Side-chain substitutions in a nanobody designed against a DUF4911 protein

The target was a DUF4911 domain-containing protein from a Syntrophobacteraceae bacterium: MPDVIPTHCTVWHLIIRPREIHFLRFILEAYEGVATLTTLEPKLGLIRLNIARGCEGEVEMILKGEEGRLQYRFMQTARVGSHPRGASS

The starting nanobody, numbered sequentially along its chain, was: QVQLVESGGGLVQAGGTLKLSCAASGSTGNFLLRAWYRQAPGKQRELVASILINGSIDYADSVKGRFTISKDNAENTLYLRMNSLKPEDTAVYYCKAISDTPAGVREYWGQGTQVTVSS

Modelled complex:
């Protein structure tokens, strides 16, 4: 069986409260190396998370822990490594 | 490479209706976001309506109930139907798209189409 290790991060696209984008960025920075956040449309709270491989569970725990503040919602599709959570949105 | 071209603008009397179109060409794939913005003279560009890849639609409060955003994926065309137009809707309307590719996130804008609503 070929040993295939993806060389790119897992990508999630989310909608969160726009005012909480900076808060989520700071939290992710505090978990050094877990994920980075790119703001795609600030007025809508549309963001991209680049998640280090193997850290998807850790990022989900962070999001769930701040669910009330973030009011996050996953997008269904991304080009690279999406994580659709139908029950969560 | 994506190019966006708006059409359908023009002069209309208050209370009238216009339908704007935004045709996308080039390496068009899944857009995370397609949106209409507008900019009135002397004002900042503002979001008017948006549709996300998951189907979620959002409108500025000033146009809710009057404007309808829609899309035709087969033709890669975004629409904005504008009913009950008011003089304060006068602006240049811009189409925006955001795509996410392995090379990164790309933001595209059209050249704009003028909408003028006379009283």
């Amino acid at each position: 069986m070929p040993d295939v290790i993806p060389t790119h991060c897992t990508v999630w696209h989310l909608i969160i409260r726009p005012r909480e984008i900076h808060f989520l960025r700071f939290i992710l920075e505090a978990y050094e190396g877990v994920a980075t956040l790119t703001t795609l449309e600030p007025k809508l709270g549309l963001i991209r998370l680049n998640i280090a491989r193997g850290c998807e569970g850790e990022v989900e725990m962070i999001l769930k822990g701040e669910e009330g503040r973030l009011q996050y919602r996953f997008m269904q599709t991304a080009r690279v490594g999406s994580h659709p959570r139908g029950a969560s949105s | 490479q994506v190019q966006l071209v708006e059409s359908g603008g023009g002069l209309v009397q208050a209370g009238g209706t216009l339908k704007l179109s935004c045709a996308a060409s080039g390496s068009t794939g899944n857009f995370l976001l397609r949106a209409w913005y507008r900019q009135a003279p002397g004002k900042q560009r503002e979001l008017v309506a948006s549709i996300l890849i998951n189907g979620s639609i959002d409108y500025a409060d000033s146009v809710k109930g009057r404007f309808t955003i829609s899309k035709d994926n087969a033709e890669n065309t975004l629409y904005l139907r504008m009913n009950s137009l008011k003089p304060e809707d006068t602006a240049v309307y811009y189409c925006k798209a955001i795509s996410d590719t392995p090379a990164g996130v790309r933001e595209y804008w059209g050249q704009g189409t003028q909408v003028t609503v006379s009283s």

The structures and binding changes described here were predicted by computation, not observed in experiments.

1. Variant G29N+L32D+I98L+D100K was predicted to be severely damaging relative to the starting design, our first reference. No reliable pose emerged. In the reference, the binder's CDR1 residue Leu32 lay against target His13, while Asp100 in CDR3 hydrogen-bonded to that histidine and formed a salt bridge with target Arg48. A lysine facing that arginine and a charge replacing Leu32 were both plausible causes.

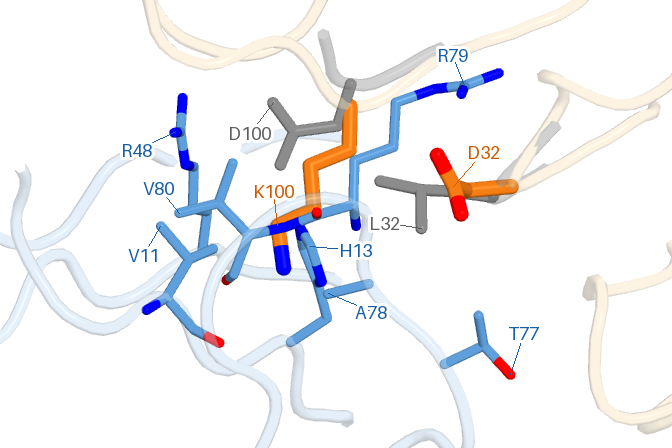
D100K and L32D, overlaid on the reference pose near target His13 and Arg48, with old side chains gray, new ones orange and target residues blue. Each close-up shows one of several predicted models, with close polar atoms joined by dashes; the text follows the consensus of the predictions, so the two can differ.

2. With L33G+P102I+V105M, predicted binding was reduced, and the binder could not be placed with confidence. Its Leu33 in CDR1 had rested on target Glu41 and Leu46, and its Val105 in CDR3 on Leu40 and Arg48. Glycine removed the first of those side chains entirely, a likely cost, although the substitutions could not be separated.

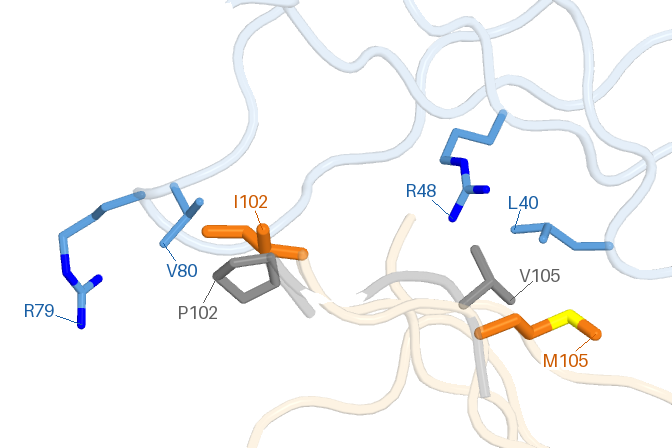
V105M and P102I with target Leu40, Arg48, Arg79 and Val80.

3. I53L+S56N+P102A+G104N was predicted to be tolerated, and the reference stayed. In the binder's CDR2, Leu53 only grazed target Gln76 where isoleucine had packed against Thr77, and position 56 lost its faint touch on Arg73. In CDR3, Ala102 gained a backbone hydrogen bond to target Arg48. Small gains and losses may have cancelled.

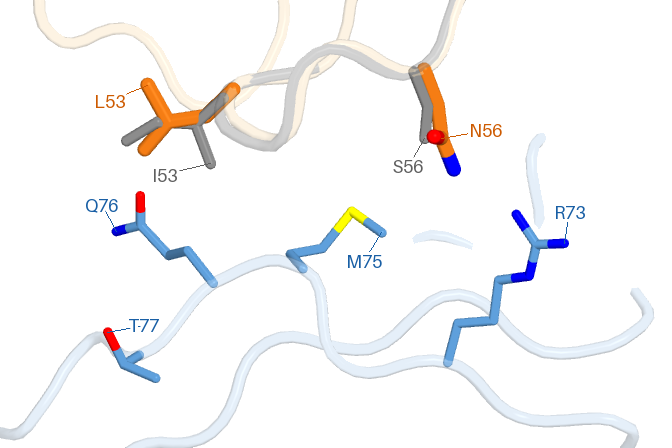
I53L and S56N beside target Arg73, Met75, Gln76 and Thr77.

4. I98L left predicted binding unchanged and was not retained. The binder's Ile98 in CDR3 had sat against target Leu40, whereas leucine only brushed Leu40 and Leu46. Nearby, binder Asp100 traded its packing on target His13 for packing on Arg79. Either hydrophobic isomer apparently served, making I98L an unlikely sole cause of the first variant's decline.

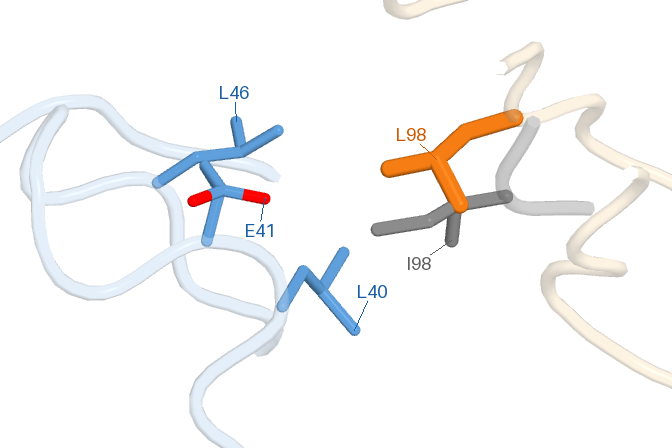
I98L with target Leu40, Glu41 and Leu46.

5. For T101I, the predicted effect was neutral, so the reference stood. The binder's CDR3 threonine had scarcely reached target Arg79, and isoleucine found no lasting partner. Binder Leu33 picked up target Leu44, without evident benefit. The added hydrophobic surface seemed to have nothing to cover.

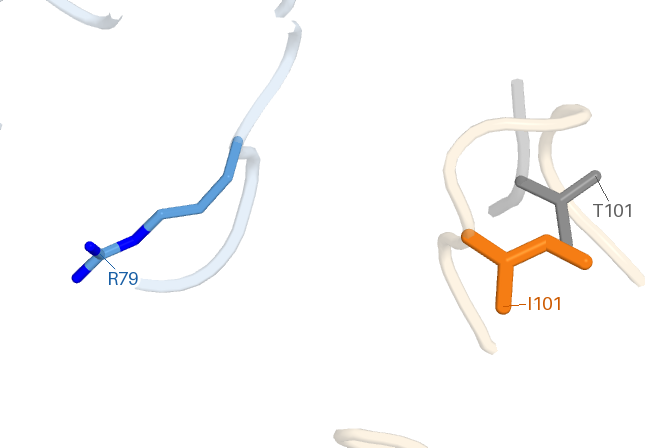
T101I near target Arg79.

6. With L32S, the modelled interface deteriorated, and no dependable pose remained. This variant isolated the binder's position 32, where leucine had packed against target His13. Serine is short and polar, so I inferred that the histidine ring needed the nonpolar cover leucine supplied.

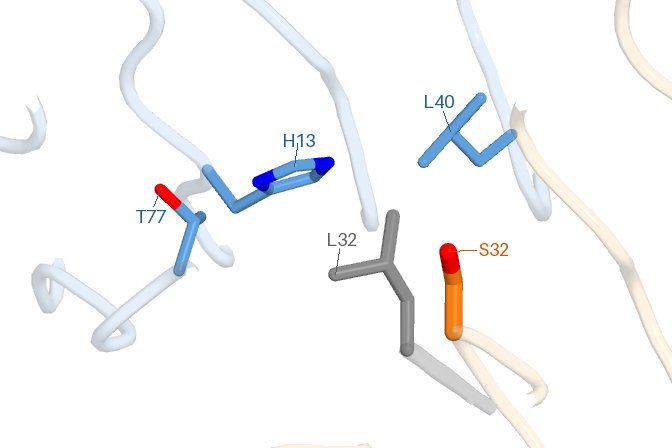
L32S with target His13, Leu40 and Thr77.

7. N30D+T101I+G104R left predicted binding about where it was, and none was kept. Neither Asp30 in the binder's CDR1 nor Ile101 engaged the target consistently, and Arg104 merely skimmed target Arg48. Binder Leu33 again reached target Leu44. The new charges were probably too peripheral to matter.

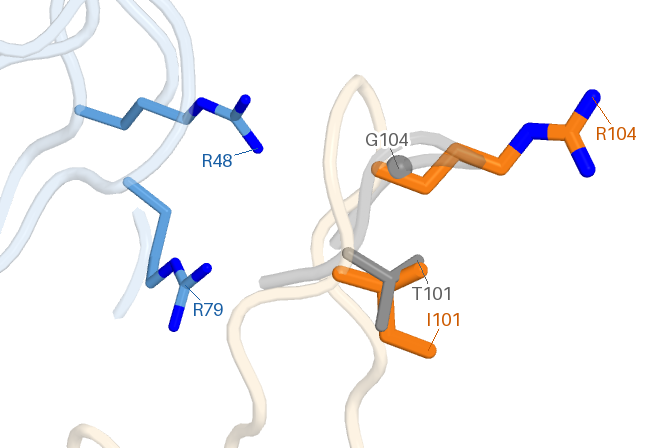
T101I and G104R near target Arg48 and Arg79.

8. The predicted effect of L52F+I53E+S56R+D100S was negative, with no trustworthy pose. In the reference, the binder's CDR2 residue Leu52 had covered target Ile15 and Met75. The variant enlarged it, put a charge at hydrophobic position 53, introduced arginine near target Arg73, and removed the carboxylate that paired with target Arg48. Any of these could have contributed.

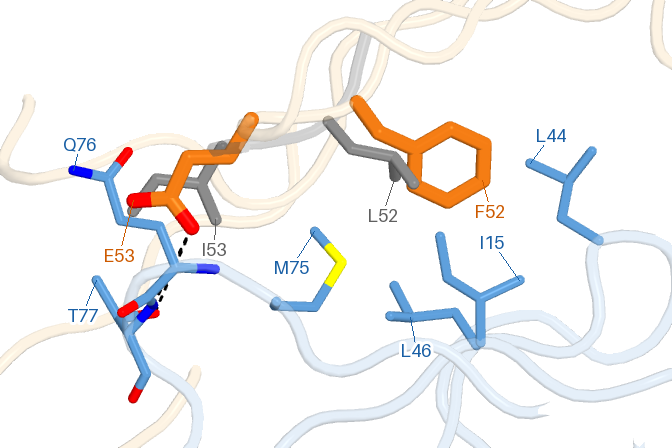
L52F and I53E with target Ile15, Leu44, Met75 and Thr77.

9. N54D was predicted to be advantageous and became the reference. The binder's CDR2 asparagine had leaned on target Met75 and Gln76; aspartate instead formed a salt bridge with Arg73, on a target strand. Because the two side chains are almost the same size, the gain most likely came from placing a negative charge near that arginine.

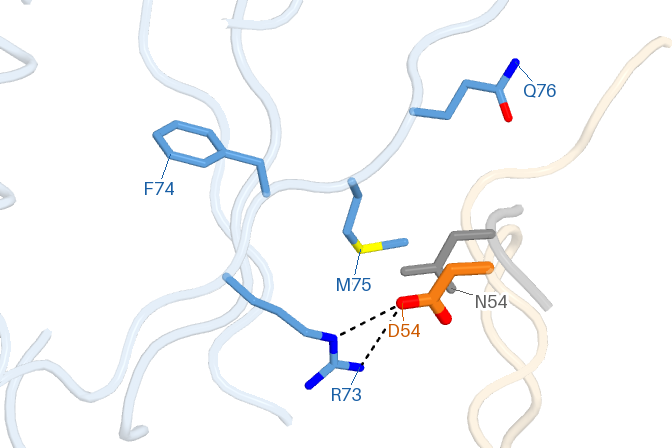
N54D beside target Arg73, Phe74, Met75 and Gln76.

10. Under L32R+S50V+I98V+D100V, predicted binding fell sharply, and the binder's placement was uncertain. Its Leu32 and Asp100 were again replaced together, removing the groups that had held target His13 and Arg48. Valine also shortened the side chain facing target Leu40 and enlarged the one beside Leu44. The loss of Leu32 fitted the earlier serine result, but its share was unknown.

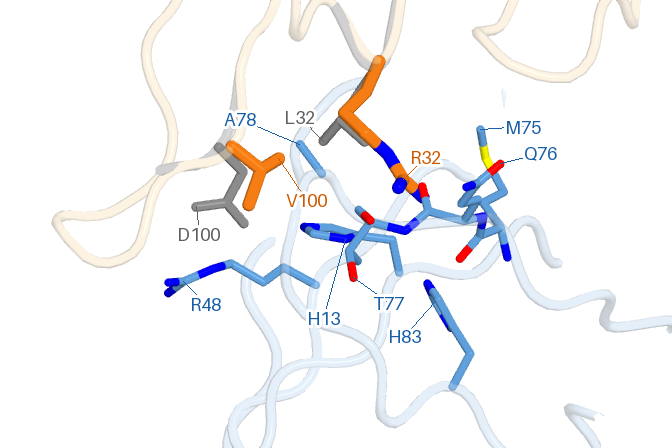
D100V and L32R, overlaid on the reference pose near target His13, Arg48 and Thr77.

11. With L52F+D58T+P102D+V105P, the modelled interface improved, and all four were carried forward. The binder's Phe52 kept target Ile15 and Met75 and also reached Leu44, in a helix. Thr58 in CDR2 still lay against that leucine, now without a charge, and binder Leu33 packed on both Leu44 and Leu46. Pro105 preserved valine's contacts with target Leu40 and Arg48, while Asp102 had no regular partner. Fuller burial of Leu44 was a reasonable explanation, though no single substitution could be credited. Phenylalanine was evidently acceptable here, despite its presence in variant 8.

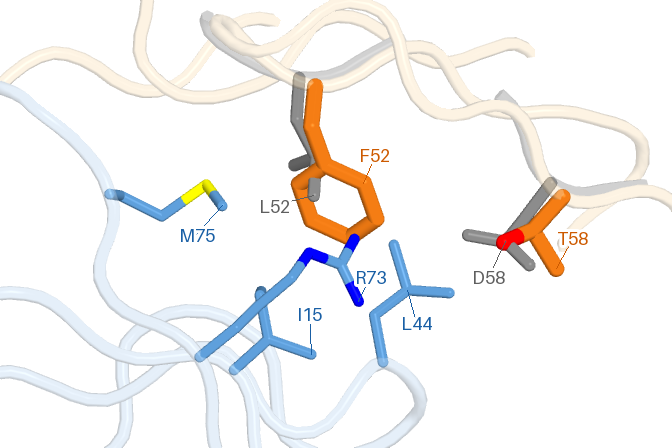
L52F and D58T with target Ile15, Leu44, Arg73 and Met75.

12. F52L+I53F+D100N was predicted to be highly damaging. The binder's Leu52 retained only target Ile15, Phe53 hardly met Met75 where isoleucine had packed, and Leu33 let go of Leu46. Asn100 made only glancing contact with target His13 and Arg48, losing the hydrogen bond and salt bridge. Since asparagine resembles aspartate in shape, this suggested that the charge mattered, though packing had weakened too.

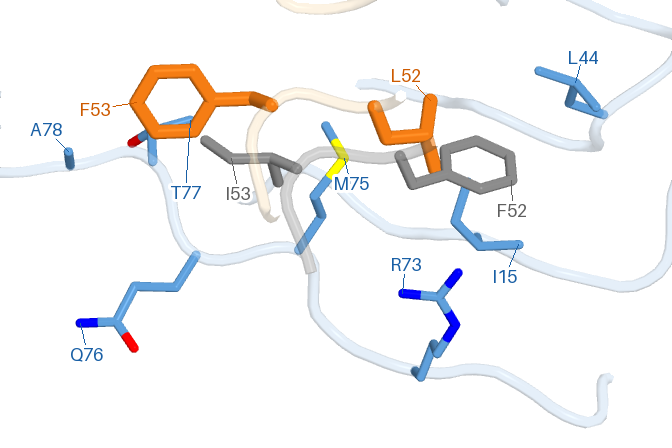
F52L and I53F with target Ile15, Leu44, Met75 and Gln76.

13. The predicted effect of L32F+L33I+I53L+T101I was strongly negative, and no pose was convincing. I53L and T101I had appeared in neutral variants, so suspicion fell on the binder's CDR1 leucines, which had fitted against target His13, Glu41, Leu44 and Leu46. Both replacements were hydrophobic, which suggested that shape mattered as well.

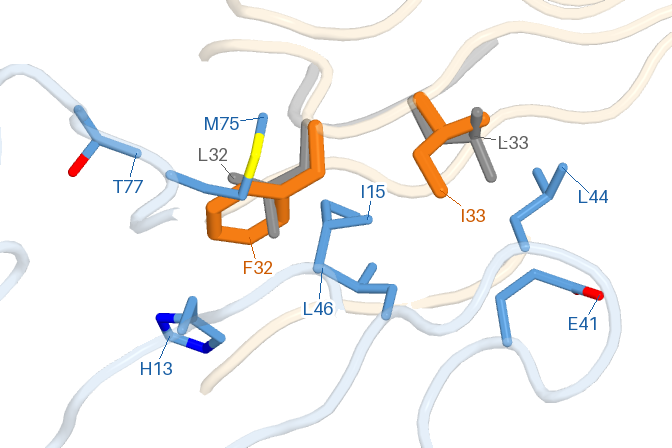
L32F and L33I with target His13, Glu41, Leu44 and Leu46.

14. I57K+S99D+A103N improved predicted binding and became the reference. None of these binder positions, 57 in CDR2 and 99 and 103 in CDR3, held a persistent target contact before or after. The contacts did not explain the gain; an indirect effect on loop conformation was only a possibility.

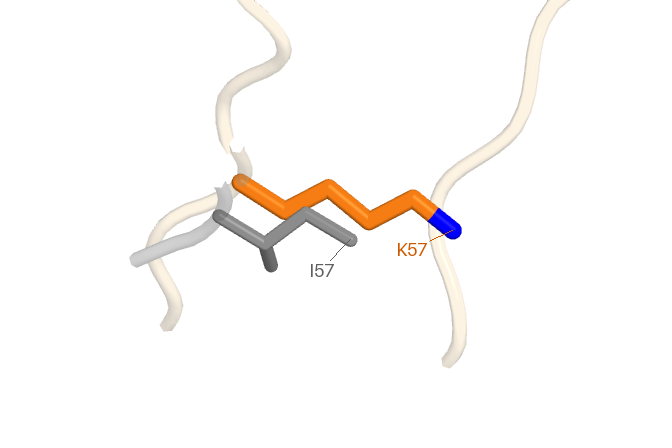
I57K, with no target residue close enough to be drawn.

15. With F52L+D54N+T101I+P105A, the modelled interface deteriorated markedly. The binder's Leu52 no longer reached target Leu44, and Ala105 only brushed Leu40 and Arg48. Asp54 had by now been resting on target Met75, with binder Ser56 hydrogen-bonding to Arg73; asparagine loosened the first contact, and the hydrogen bond disappeared. Binder Asp100 gained target Leu40, and Asn103 gained Arg48 and a hydrogen bond to target Asn50, but these apparently could not compensate.

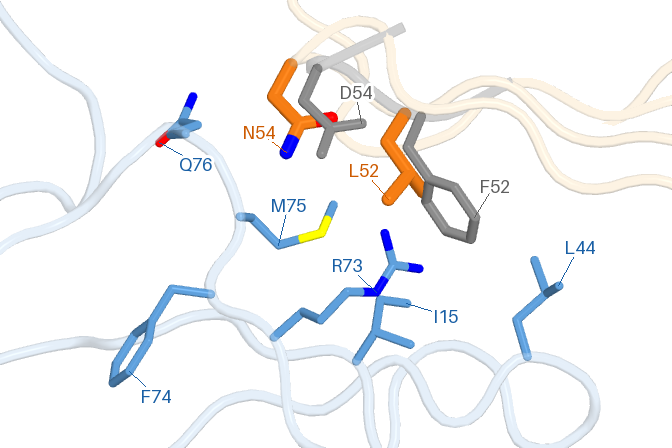
F52L and D54N with target Ile15, Leu44, Arg73 and Met75.

16. For L32F+L33D+F52H+I98L, predicted binding was greatly reduced, and the pose was unresolved. The binder's Leu33 and Phe52 had together covered target Ile15, Leu44, Leu46 and Met75. Aspartate and histidine were probably too polar for that surface, and Asp33 might also have repelled target Glu41. L32F was again a possible contributor.

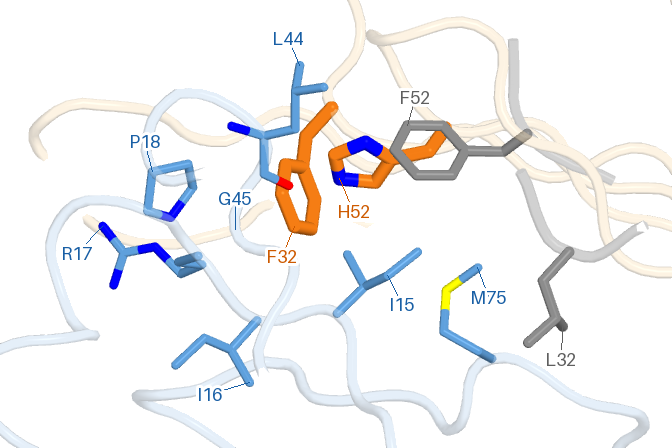
F52H and L32F with target Ile15, Arg17, Leu44 and Met75.

17. S50F was predicted to be severely damaging. The binder's small CDR2 serine had only just reached target Leu44. Phenylalanine packed against it, but binder Leu47, in the framework, and Thr58 both lost that leucine. Framework Tyr37 also lost its hydrogen bond to target Glu41, and binder Glu107 came close to that like charge. The ring seemed to act as a wedge, gaining its own contact at its neighbours' expense.

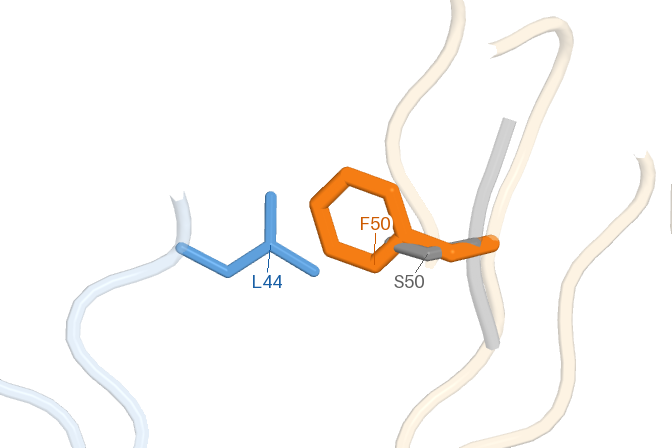
S50F beside target Leu44.

18. F52R+T101N+D102S had a strongly negative predicted effect. The binder's Arg52 still lay against target Ile15 and Met75, but it lost Leu44 and brought a positive charge close to Arg73. Positions 101 and 102 stayed out of regular contact, so the arginine was the likeliest cause, although it was not tested alone.

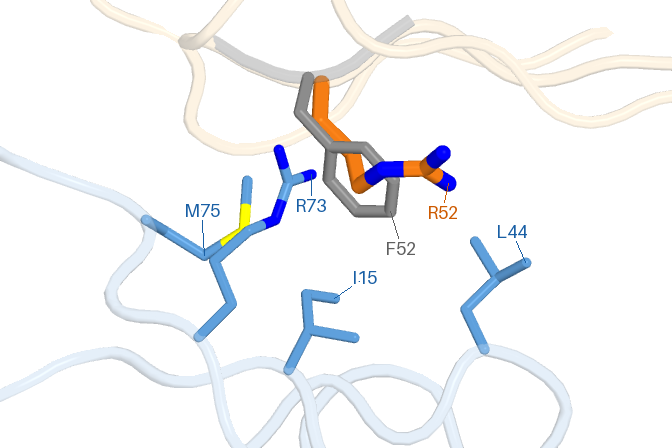
F52R with target Ile15, Leu44, Arg73 and Met75.

The best design was variant 14, carrying L52F+N54D+I57K+D58T+S99D+P102D+A103N+V105P. Its predicted binding was far better than that of the start, with moderate confidence in the modelled interface.

Its sequence was: QVQLVESGGGLVQAGGTLKLSCAASGSTGNFLLRAWYRQAPGKQRELVASIFIDGSKTYADSVKGRFTISKDNAENTLYLRMNSLKPEDTAVYYCKAIDDTDNGPREYWGQGTQVTVSS

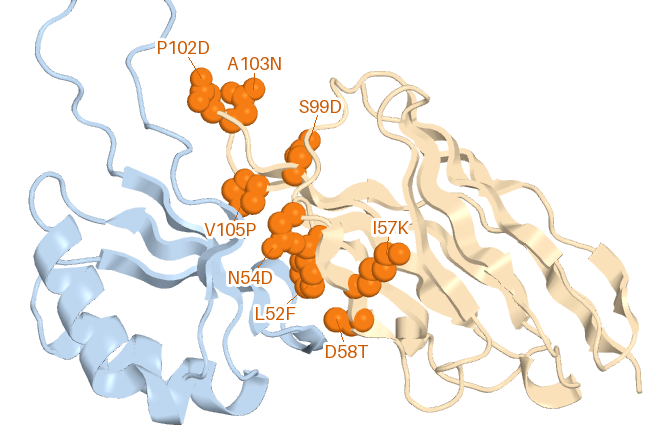
The whole final complex, with the target pale blue, the binder pale orange and side chains that differ from the start as orange spheres.

What did this target want from a binder? The predictions favored close nonpolar cover of its Ile15, Leu40, Leu44, Leu46 and Met75. The binder supplied this through Leu33, Leu47, Phe52, Ile53, Thr58, Ile98 and Pro105, with Leu32 against target His13. Leucine served about as well as isoleucine at 98, while position 50 did better with small serine than with phenylalanine.

Around that patch, the predictions favored complementary polar groups: binder Asp100 for target His13 and Arg48, binder Asp54 and Ser56 near target Arg73, and binder Tyr37 and Lys96 for target Glu41, through a hydrogen bond and a salt bridge respectively. Binder positions 101 to 104 were comparatively permissive.

The predictions argued against serine at binder position 32 and a bulky ring at 50, each tested alone. Less directly, from combined substitutions, they argued against other replacements of the CDR1 leucines, polar side chains at 52, removing the charge at 100, and positive charges facing the target's arginines.